The target is a MADF domain-containing protein from ants (Formicidae).

Target sequence: MFYKEDEDGNLLDDISESKELDKEIISIVRANRFLYNKNEKLYSNTQMKRLAWTTIGENLSKKKTGVEVEHRFAQLRQRFVKERKKVIQSQGRSGAGASHQIYTPQWDLYNDLMFLADTIKHRK

Starting minibinder sequence: DYEFRYLIILRYLRIEYRRRGREGDLESAIEELRRAFISLYNARGGMDPQEFLERLYEAAQRILRQ

Co-folded model of the target and the binder:
């Protein structure tokens, strides 16, 4: 943001749109387990998964390619894995003192991605 | 929802008909897929959405083999 703040609704729309677009992607992926759950029959079907990513991209409120959507979801998943690890590690600490708190993610999309929790392995 | 799953399978059908040089039969195949979708949707009950996608995919494969 430089010198036009209120007339840059596009910038604000871009920020809000990016977050809203991420929520759209997450919602559709959650509804289609074969995109993330290796126990699903179609999980190993690379053609069907590519077609699904393409179809998601064409049906977003802002059109994206299947490659762009798949890449964005991979980024979201990677960040979720990092945040989830912090939570789990904070729960495993034996420090019950007042200064040792459970980590609470501050990322807006963390809860939207909780459906991934069971598909992620962490070191014991 | 179910419409996203239909769109995925429709795209699959179009690509496969083009790849196999059967574009002349595509319009008829799409109509058959639409009938399969409606039948499956009407009979869905509490069907898992993933199972719905799998059944629709199977219908498309049968259409391709005709």
């Amino acid at each position: 943001m430089f010198y036009k703040e209120d007339e840059d609704g596009n910038l604000l729309d871009d920020i809000s749109e990016s977050k809203e677009l991420d929520k759209e992607i997450i919602s559709i992926v959650r509804a289609n387990r074969f995109l993330y759950n290796k126990n699903e029959k179609l999980y190993s079907n690379t053609q069907m998964k590519r077609l699904a990513w393409t179809t998601i991209g064409e049906n977003l409120s802002k059109k994206k390619t299947g490659v762009e959507v798949e890449h964005r979801f991979a980024q979201l998943r990677q960040r979720f894995v990092k945040e989830r690890k912090k939570v789990i590690q904070s729960q495993g600490r034996s420090g019950a003192g007042a200064s040792h708190q459970i980590y609470t993610p501050q990322w807006d999309l963390y809860n939207d991605l909780m459906f991934l929790a069971d598909t992620i392995k962490h070191r014991k | 929802d179910y419409e996203f799953r239909y769109l995925i399978i429709l795209r699959y059908l179009r690509i496969e008909y083009r790849r196999r040089g059967r574009e002349g039969d595509l319009e008829s195949a799409i109509e058959e897929l639409r009938r399969a979708f409606i039948s499956l949707y009407n009979a869905r009950g509490g069907m898992d959405p993933q199972e719905f996608l799998e059944r629709l995919y199977e219908a498309a494969q049968r259409i391709l083999r005709q």

All structures and outcomes described here are computed predictions, and none has been tested in the laboratory.

The first mutant carries E16→D, and computed binding goes down sharply. In the starting design, which serves as the parent sequence, E16 on the binder's first helix forms a hydrogen bond with target Q47. Aspartate keeps the charge but is one carbon shorter, so it may fall short of that partner. The mutant cannot be placed reliably on the target, which leaves this explanation unconfirmed.

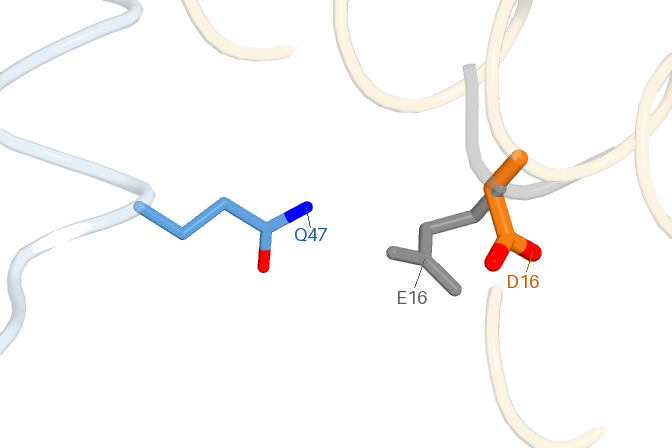
E16→D laid onto the parent's pose, with the old side chain in gray, the new one in orange and target Q47 in blue. Dashes in these pictures mark polar contacts in a single prediction; the text follows the consensus of the predictions, so the two can differ.

F4→Q/R11→S is expected to reduce affinity greatly. On the parent's first helix, F4 rests against target I28, while R11 lies along target L51 and T54 and forms a salt bridge with E58. Glutamine replaces a hydrophobic ring with a polar amide, and serine has neither arginine's reach nor its charge. No dependable binding arrangement emerges, and either change could be responsible.

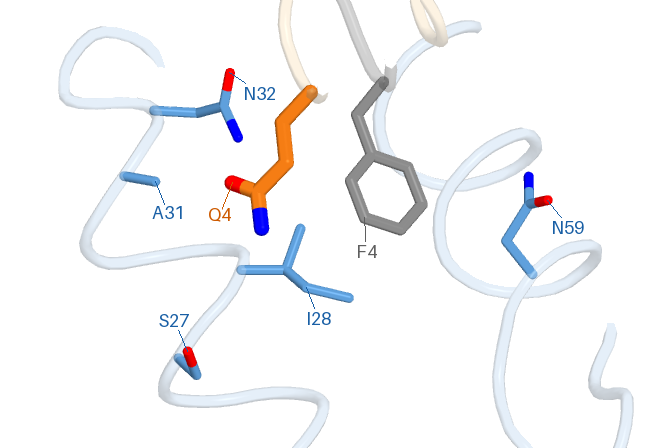
F4→Q among target S27, I28, A31, N32 and N59.

With E54→R, on the binder's third helix, computed binding goes down. E54 sits near the like-charged target E40, so reversing its charge might look helpful, but it also lies against target K41 and L42. Arginine only grazes L42, and binder Y57 loses its contacts with target L42 and N45. The lost packing probably outweighs any relief from repulsion.

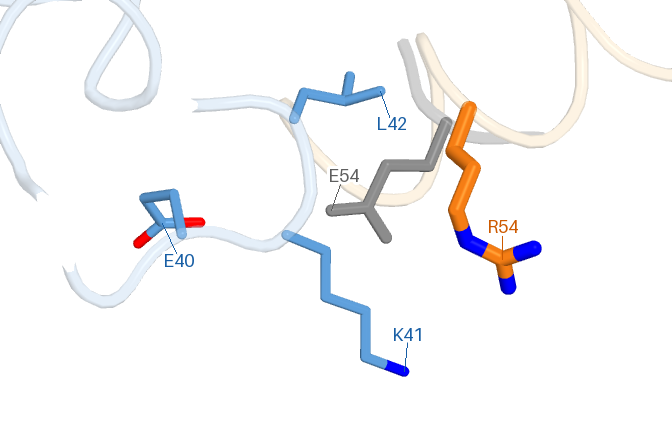
E54→R beside target E40, K41 and L42.

The pair R11→E/E54→D is expected to reduce affinity. Binder E11 still touches target L51, but gives up the contact with T54 and the salt bridge to E58. The shorter D54 keeps target K41 and loses L42, while its negative charge stays close to E40. Both changes remove contacts, so their effects cannot be separated.

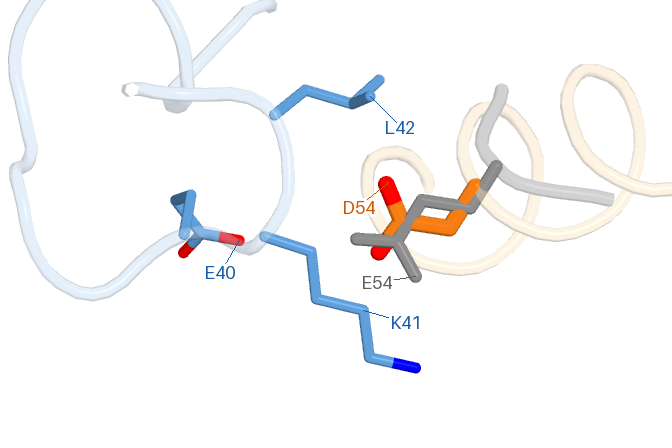
E54→D with target E40, K41 and L42.

Computed binding falls steeply for R11→Y. The tyrosine meets target L51 but does not replace arginine's interactions with T54 and E58. Elsewhere, binder Y12 loses target M48, and binder Q50 no longer lies against target R33. A rigid ring seems a poor substitute for a flexible chain that offers both a nonpolar stem and a charged tip.

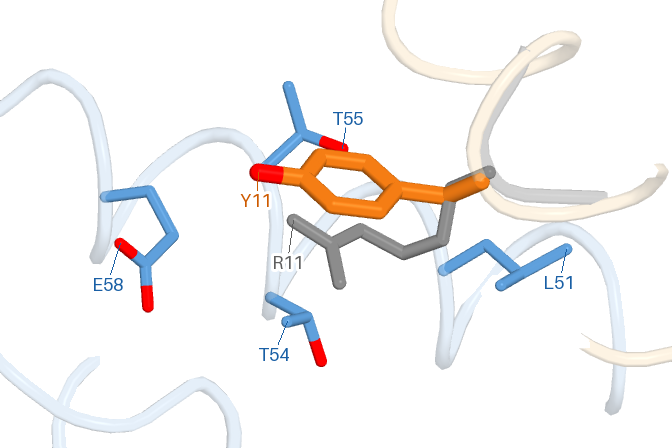
R11→Y near target L51, T54, T55 and E58.

L53→Y, on the third helix, sends computed binding far down. The parent's leucine nestles against target F34 and L42, and tyrosine touches the same residues, so the contacts alone do not explain the drop. Its larger, flatter shape or its hydroxyl group may suit this hydrophobic patch less well.

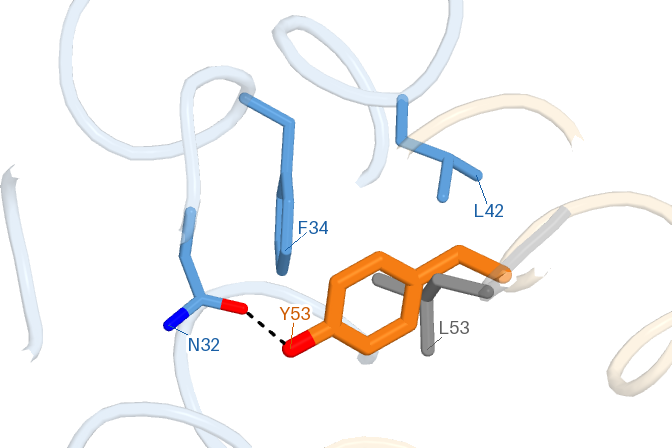
L53→Y with target N32, F34 and L42.

At the same position, L53→R is expected to reduce affinity severely. Leucine's nonpolar contact with target F34 and L42 is exchanged for a long, charged side chain, and the mutant has no reliable modelled position on the target. Accommodating a charge there may be costly in this parent, though there are no trustworthy new contacts to inspect.

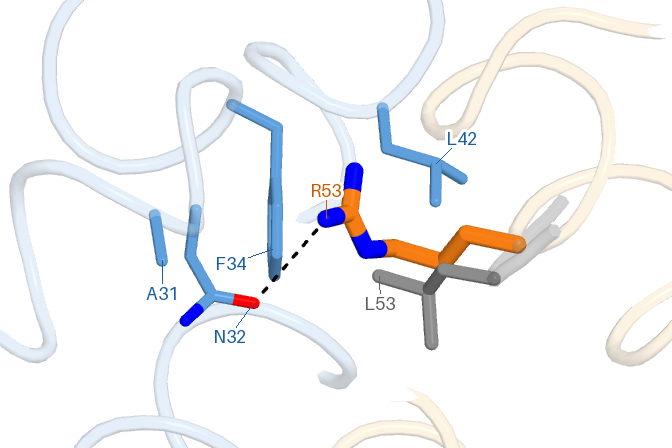
L53→R near target A31, N32, F34 and L42.

For L53→W, computed binding goes down by a wide margin. Tryptophan still contacts target F34 and L42. Binder E54 gains a salt bridge with target K41, while binder D48 loses its own with target R33. The bulky ring may shift how this part of the binder sits, suggesting that a hydrophobic patch does not necessarily reward a bigger hydrophobic residue.

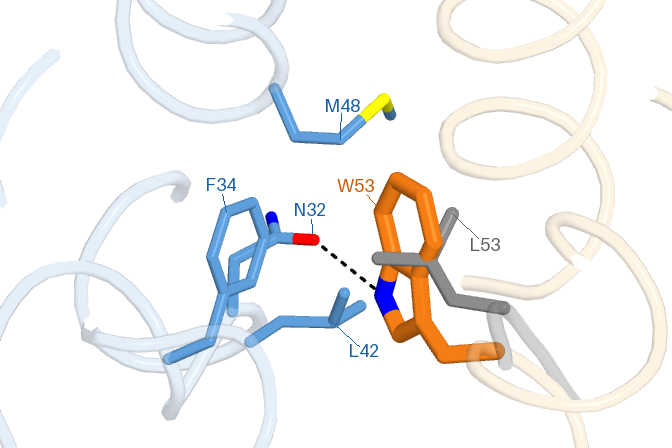
L53→W among target N32, F34, L42 and M48.

The mutant D48→L/E54→Q lowers computed binding. D48, in a binder loop, pairs with target R33, whereas leucine there finds no lasting partner. Q54 removes the negative charge near target E40 but only brushes K41 and L42. Binder R11 gains a hydrogen bond to target T55, which apparently does not make up for the combined losses.

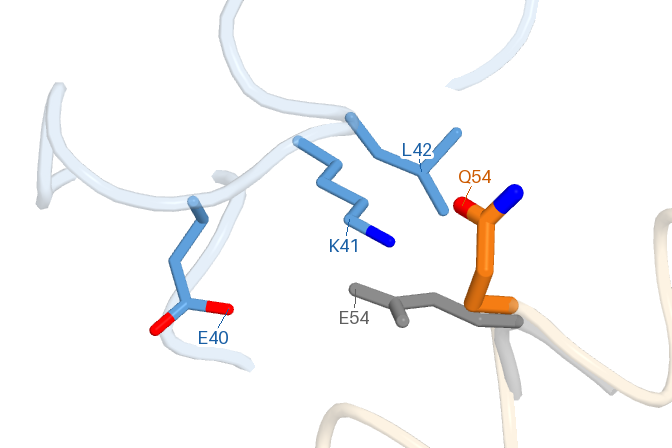
E54→Q next to target E40, K41 and L42.

A large reduction in affinity is expected from L53→M/Y57→Q. In the parent, these third-helix residues together cover target F34, L42 and M48, and Y57 forms a hydrogen bond with target N45. Both replacements are flexible, and glutamine lacks tyrosine's broad ring, so the packing may suffer. The mutant yields no convincing complex, and neither change can be singled out.

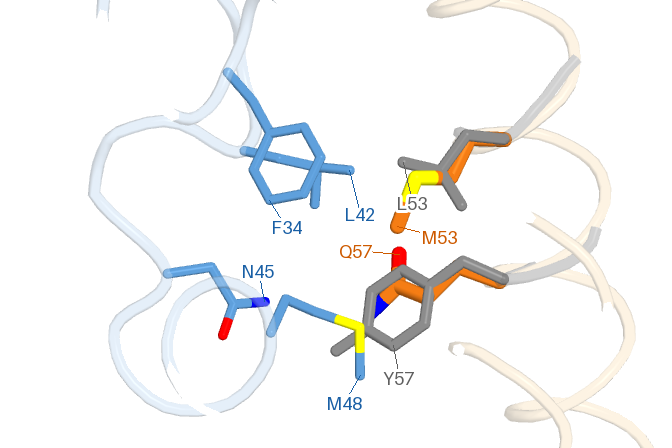
L53→M and Y57→Q with target F34, L42, N45 and M48.

With L7→Q/Q50→E, computed binding goes up. On the first helix, L7 only skims target T55 and N59, whereas glutamine's amide forms a hydrogen bond with N59. On the third helix, E50 preserves Q50's hydrogen bond to the backbone of target R33 and its packing against R33 and F34, despite bringing a like charge near target E40. Binder R11 also picks up a hydrogen bond to target T55. The added polar contacts may explain the gain, but the credit belongs to the pair. This mutant becomes the parent sequence.

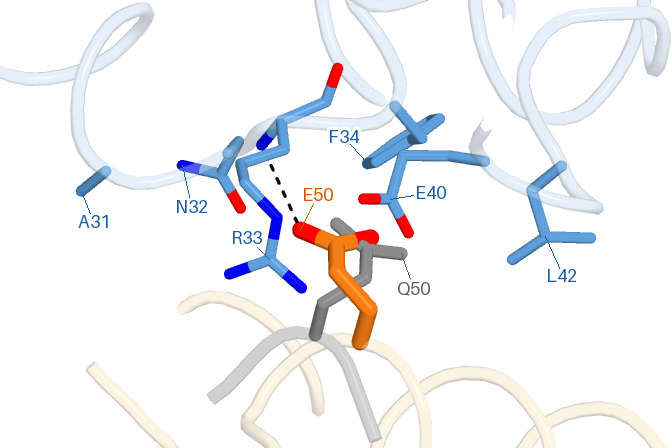
Q50→E among target A31, N32, R33, F34, E40 and L42.

Q7→S leaves computed binding about level with the new parent. The short serine loses the hydrogen bond to target N59 and makes only glancing contact with T55. That bond therefore seems dispensable, a caution against attributing the previous gain to its most visible new contact. The parent keeps Q7.

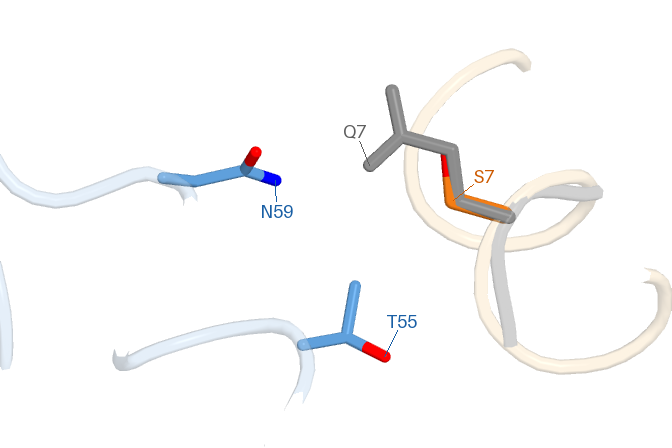
Q7→S beside target T55 and N59.

R11→A/Y57→H is expected to reduce affinity drastically. Alanine cannot reproduce arginine's reach across target L51, T54 and T55, and histidine is smaller than the tyrosine that spans target L42, M48 and N45. The modelled placement becomes uncertain, perhaps because both contacting helices lose support at once.

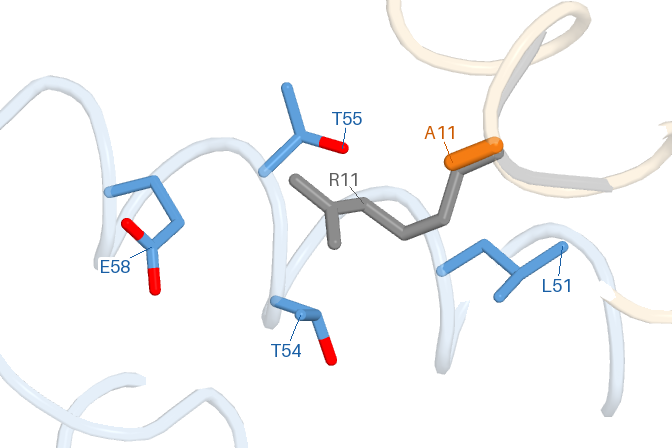
R11→A laid onto the parent's pose, with target L51, T54, T55 and E58.

Computed binding drops heavily with E50→L. Leucine lies against target R33, F34 and E40, but its side chain cannot form the hydrogen bond to the R33 backbone. Binder Y57 also loses its bond to target N45. Since glutamine and glutamate both make the backbone bond, position 50 appears to need a polar tip more than it needs relief from the nearby negative charge.

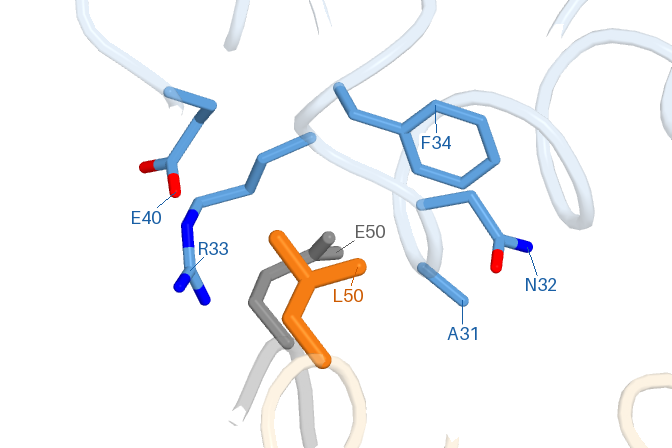
E50→L with target A31, N32, R33, F34 and E40.

Combining F4→M/D48→E brings computed binding down. In this parent, the F4 ring contacts target I28, N32, T55 and I56. Methionine retains I28 and I56 and reaches N59, but leaves N32 and T55. Binder E48 maintains the salt bridge to target R33. Loss of the ring is a plausible cause, although the longer acid in the loop could also contribute.

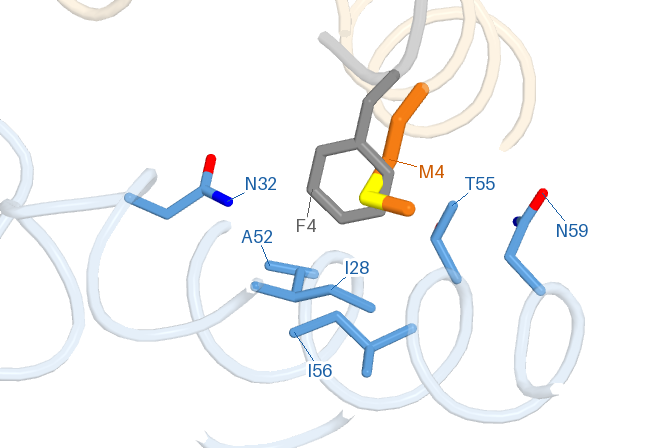
F4→M among target I28, N32, A52, T55, I56 and N59.

L53→R, now made in the parent containing Q7 and E50, leaves expected affinity essentially unchanged. Arginine keeps the packing against target F34 and L42, presumably through its nonpolar stem, and adds a hydrogen bond to target N32. The same change is very damaging in the starting design, so its effect depends on the surrounding sequence. One possibility is that binder E50, about a helical turn away, helps offset the positive charge. The parent retains L53.

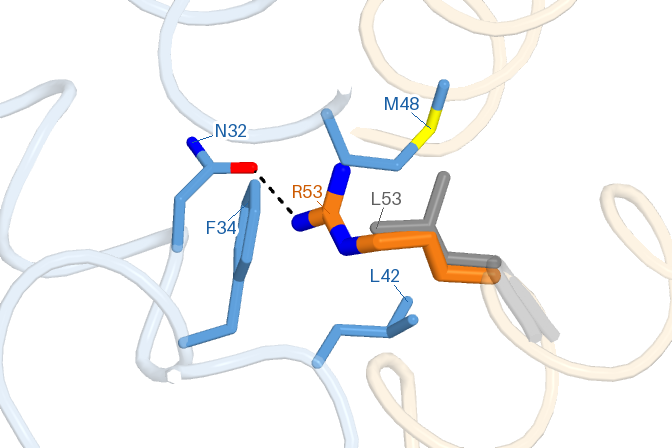
L53→R with target N32, F34, L42 and M48.

I9→F/D48→W is expected to reduce affinity substantially. On the first helix, phenylalanine touches target M48 just as isoleucine does. Tryptophan in the loop forfeits the salt bridge to target R33 and makes no stable contact in return. Nearby, binder E50 loses its bond to the R33 backbone and its contact with target F34. The losses cluster near the loop, but a cost from the larger residue at position 9 cannot be excluded.

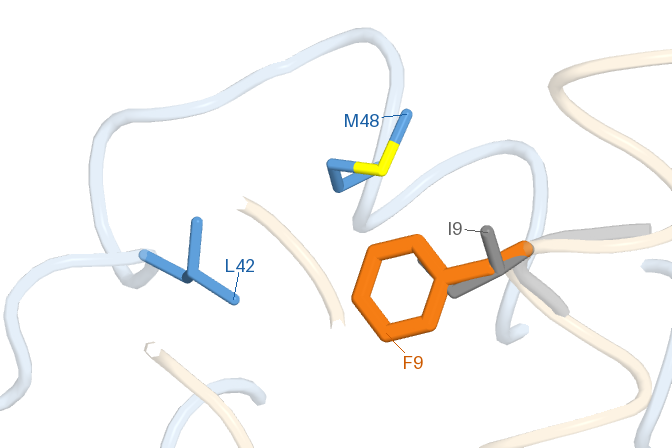
I9→F near target L42 and M48.

With R11→L, computed binding goes down markedly. Leucine preserves the packing against target L51 and T54 but cannot form the hydrogen bond to T55. Other contacts rearrange: binder E16 loses target Q47, and binder Y57 switches its hydrogen bond from target N45 to Q47. Nonpolar contact alone appears insufficient at position 11.

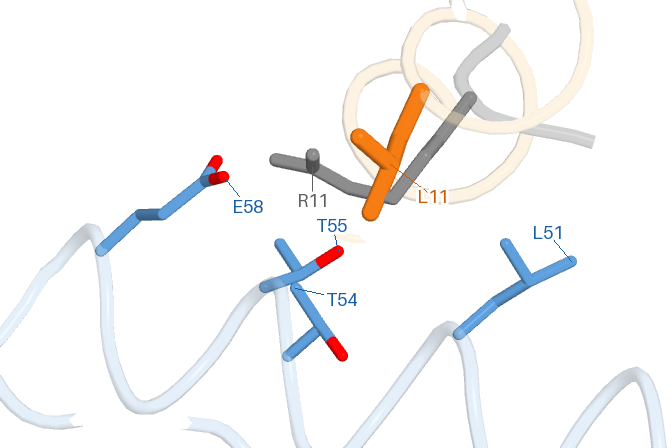
R11→L beside target L51, T54, T55 and E58.

R5→K, on the first helix, is expected to enhance affinity. Lysine keeps arginine's positive charge and its hydrogen bond to the backbone of target A31, and adds a bond to target N32. Its compact amino group may fit between these partners more easily than arginine's broad, flat tip. The change is carried into the parent sequence.

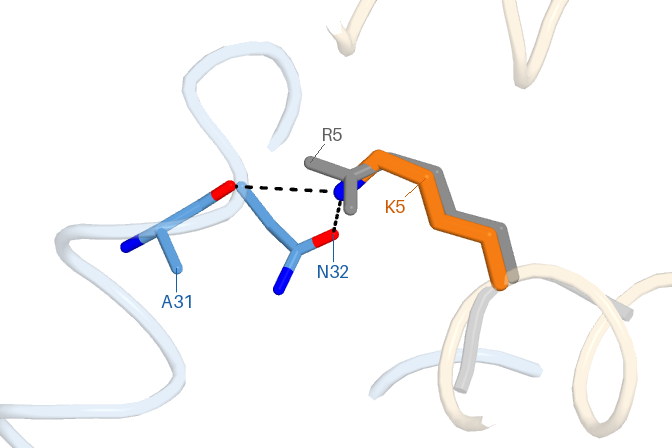
R5→K with target A31 and N32.

The best design overall is R5→K/L7→Q/Q50→E, with a confidently modelled interface and computed binding far above that of the starting design.

Its sequence is: DYEFKYQIILRYLRIEYRRRGREGDLESAIEELRRAFISLYNARGGMDPEEFLERLYEAAQRILRQ

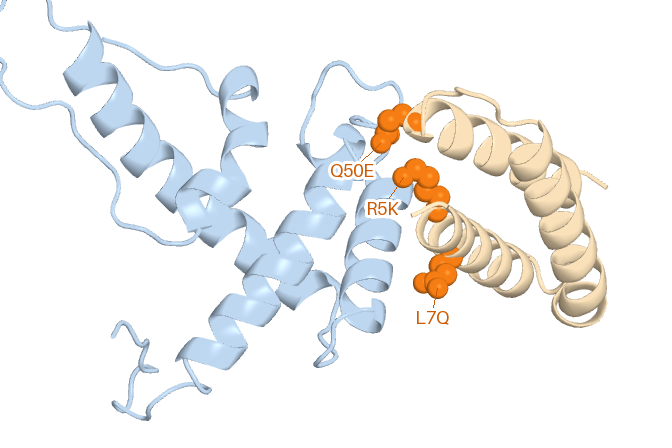
The whole final complex, with the target in pale blue, the binder in pale orange and the side chains that differ from the start as orange spheres.

Against this target, the predictions favor a binder whose first and third helices combine closely fitted hydrophobic packing with polar side chains of the proper reach. On the first helix, aromatic F4 covers target I28 and I56, while I8, I9 and Y12 lie along the target helix bearing M48, L51 and A52. Position 11 does best as arginine, which offers both packing and a polar tip. Position 16 favors glutamate over aspartate for reaching target Q47, and position 5 favors lysine for bonding to target A31 and N32. Position 7 accepts either glutamine or serine.

In the binder's loop and third helix, the predictions favor an acid at 48 facing target R33, and a hydrogen-bonding residue such as glutamate at 50 for the R33 backbone. Leucine at 53 suits target F34 and L42, with arginine matching it only in the parent containing Q7 and E50. Glutamate at 54 is preferred against target K41 and L42, and tyrosine at 57 links target L42, M48 and N45. The evidence for binder positions 4, 9, 48 and 57 comes from paired changes, and that for 8 and 12 from contacts alone.

The changes to avoid, by these predictions, are aromatic rings at binder position 53, hydrophobic replacements at 11, 48 or 50, a shorter side chain at 16, and removal of a like charge near target E40 at the expense of packing or a hydrogen bond.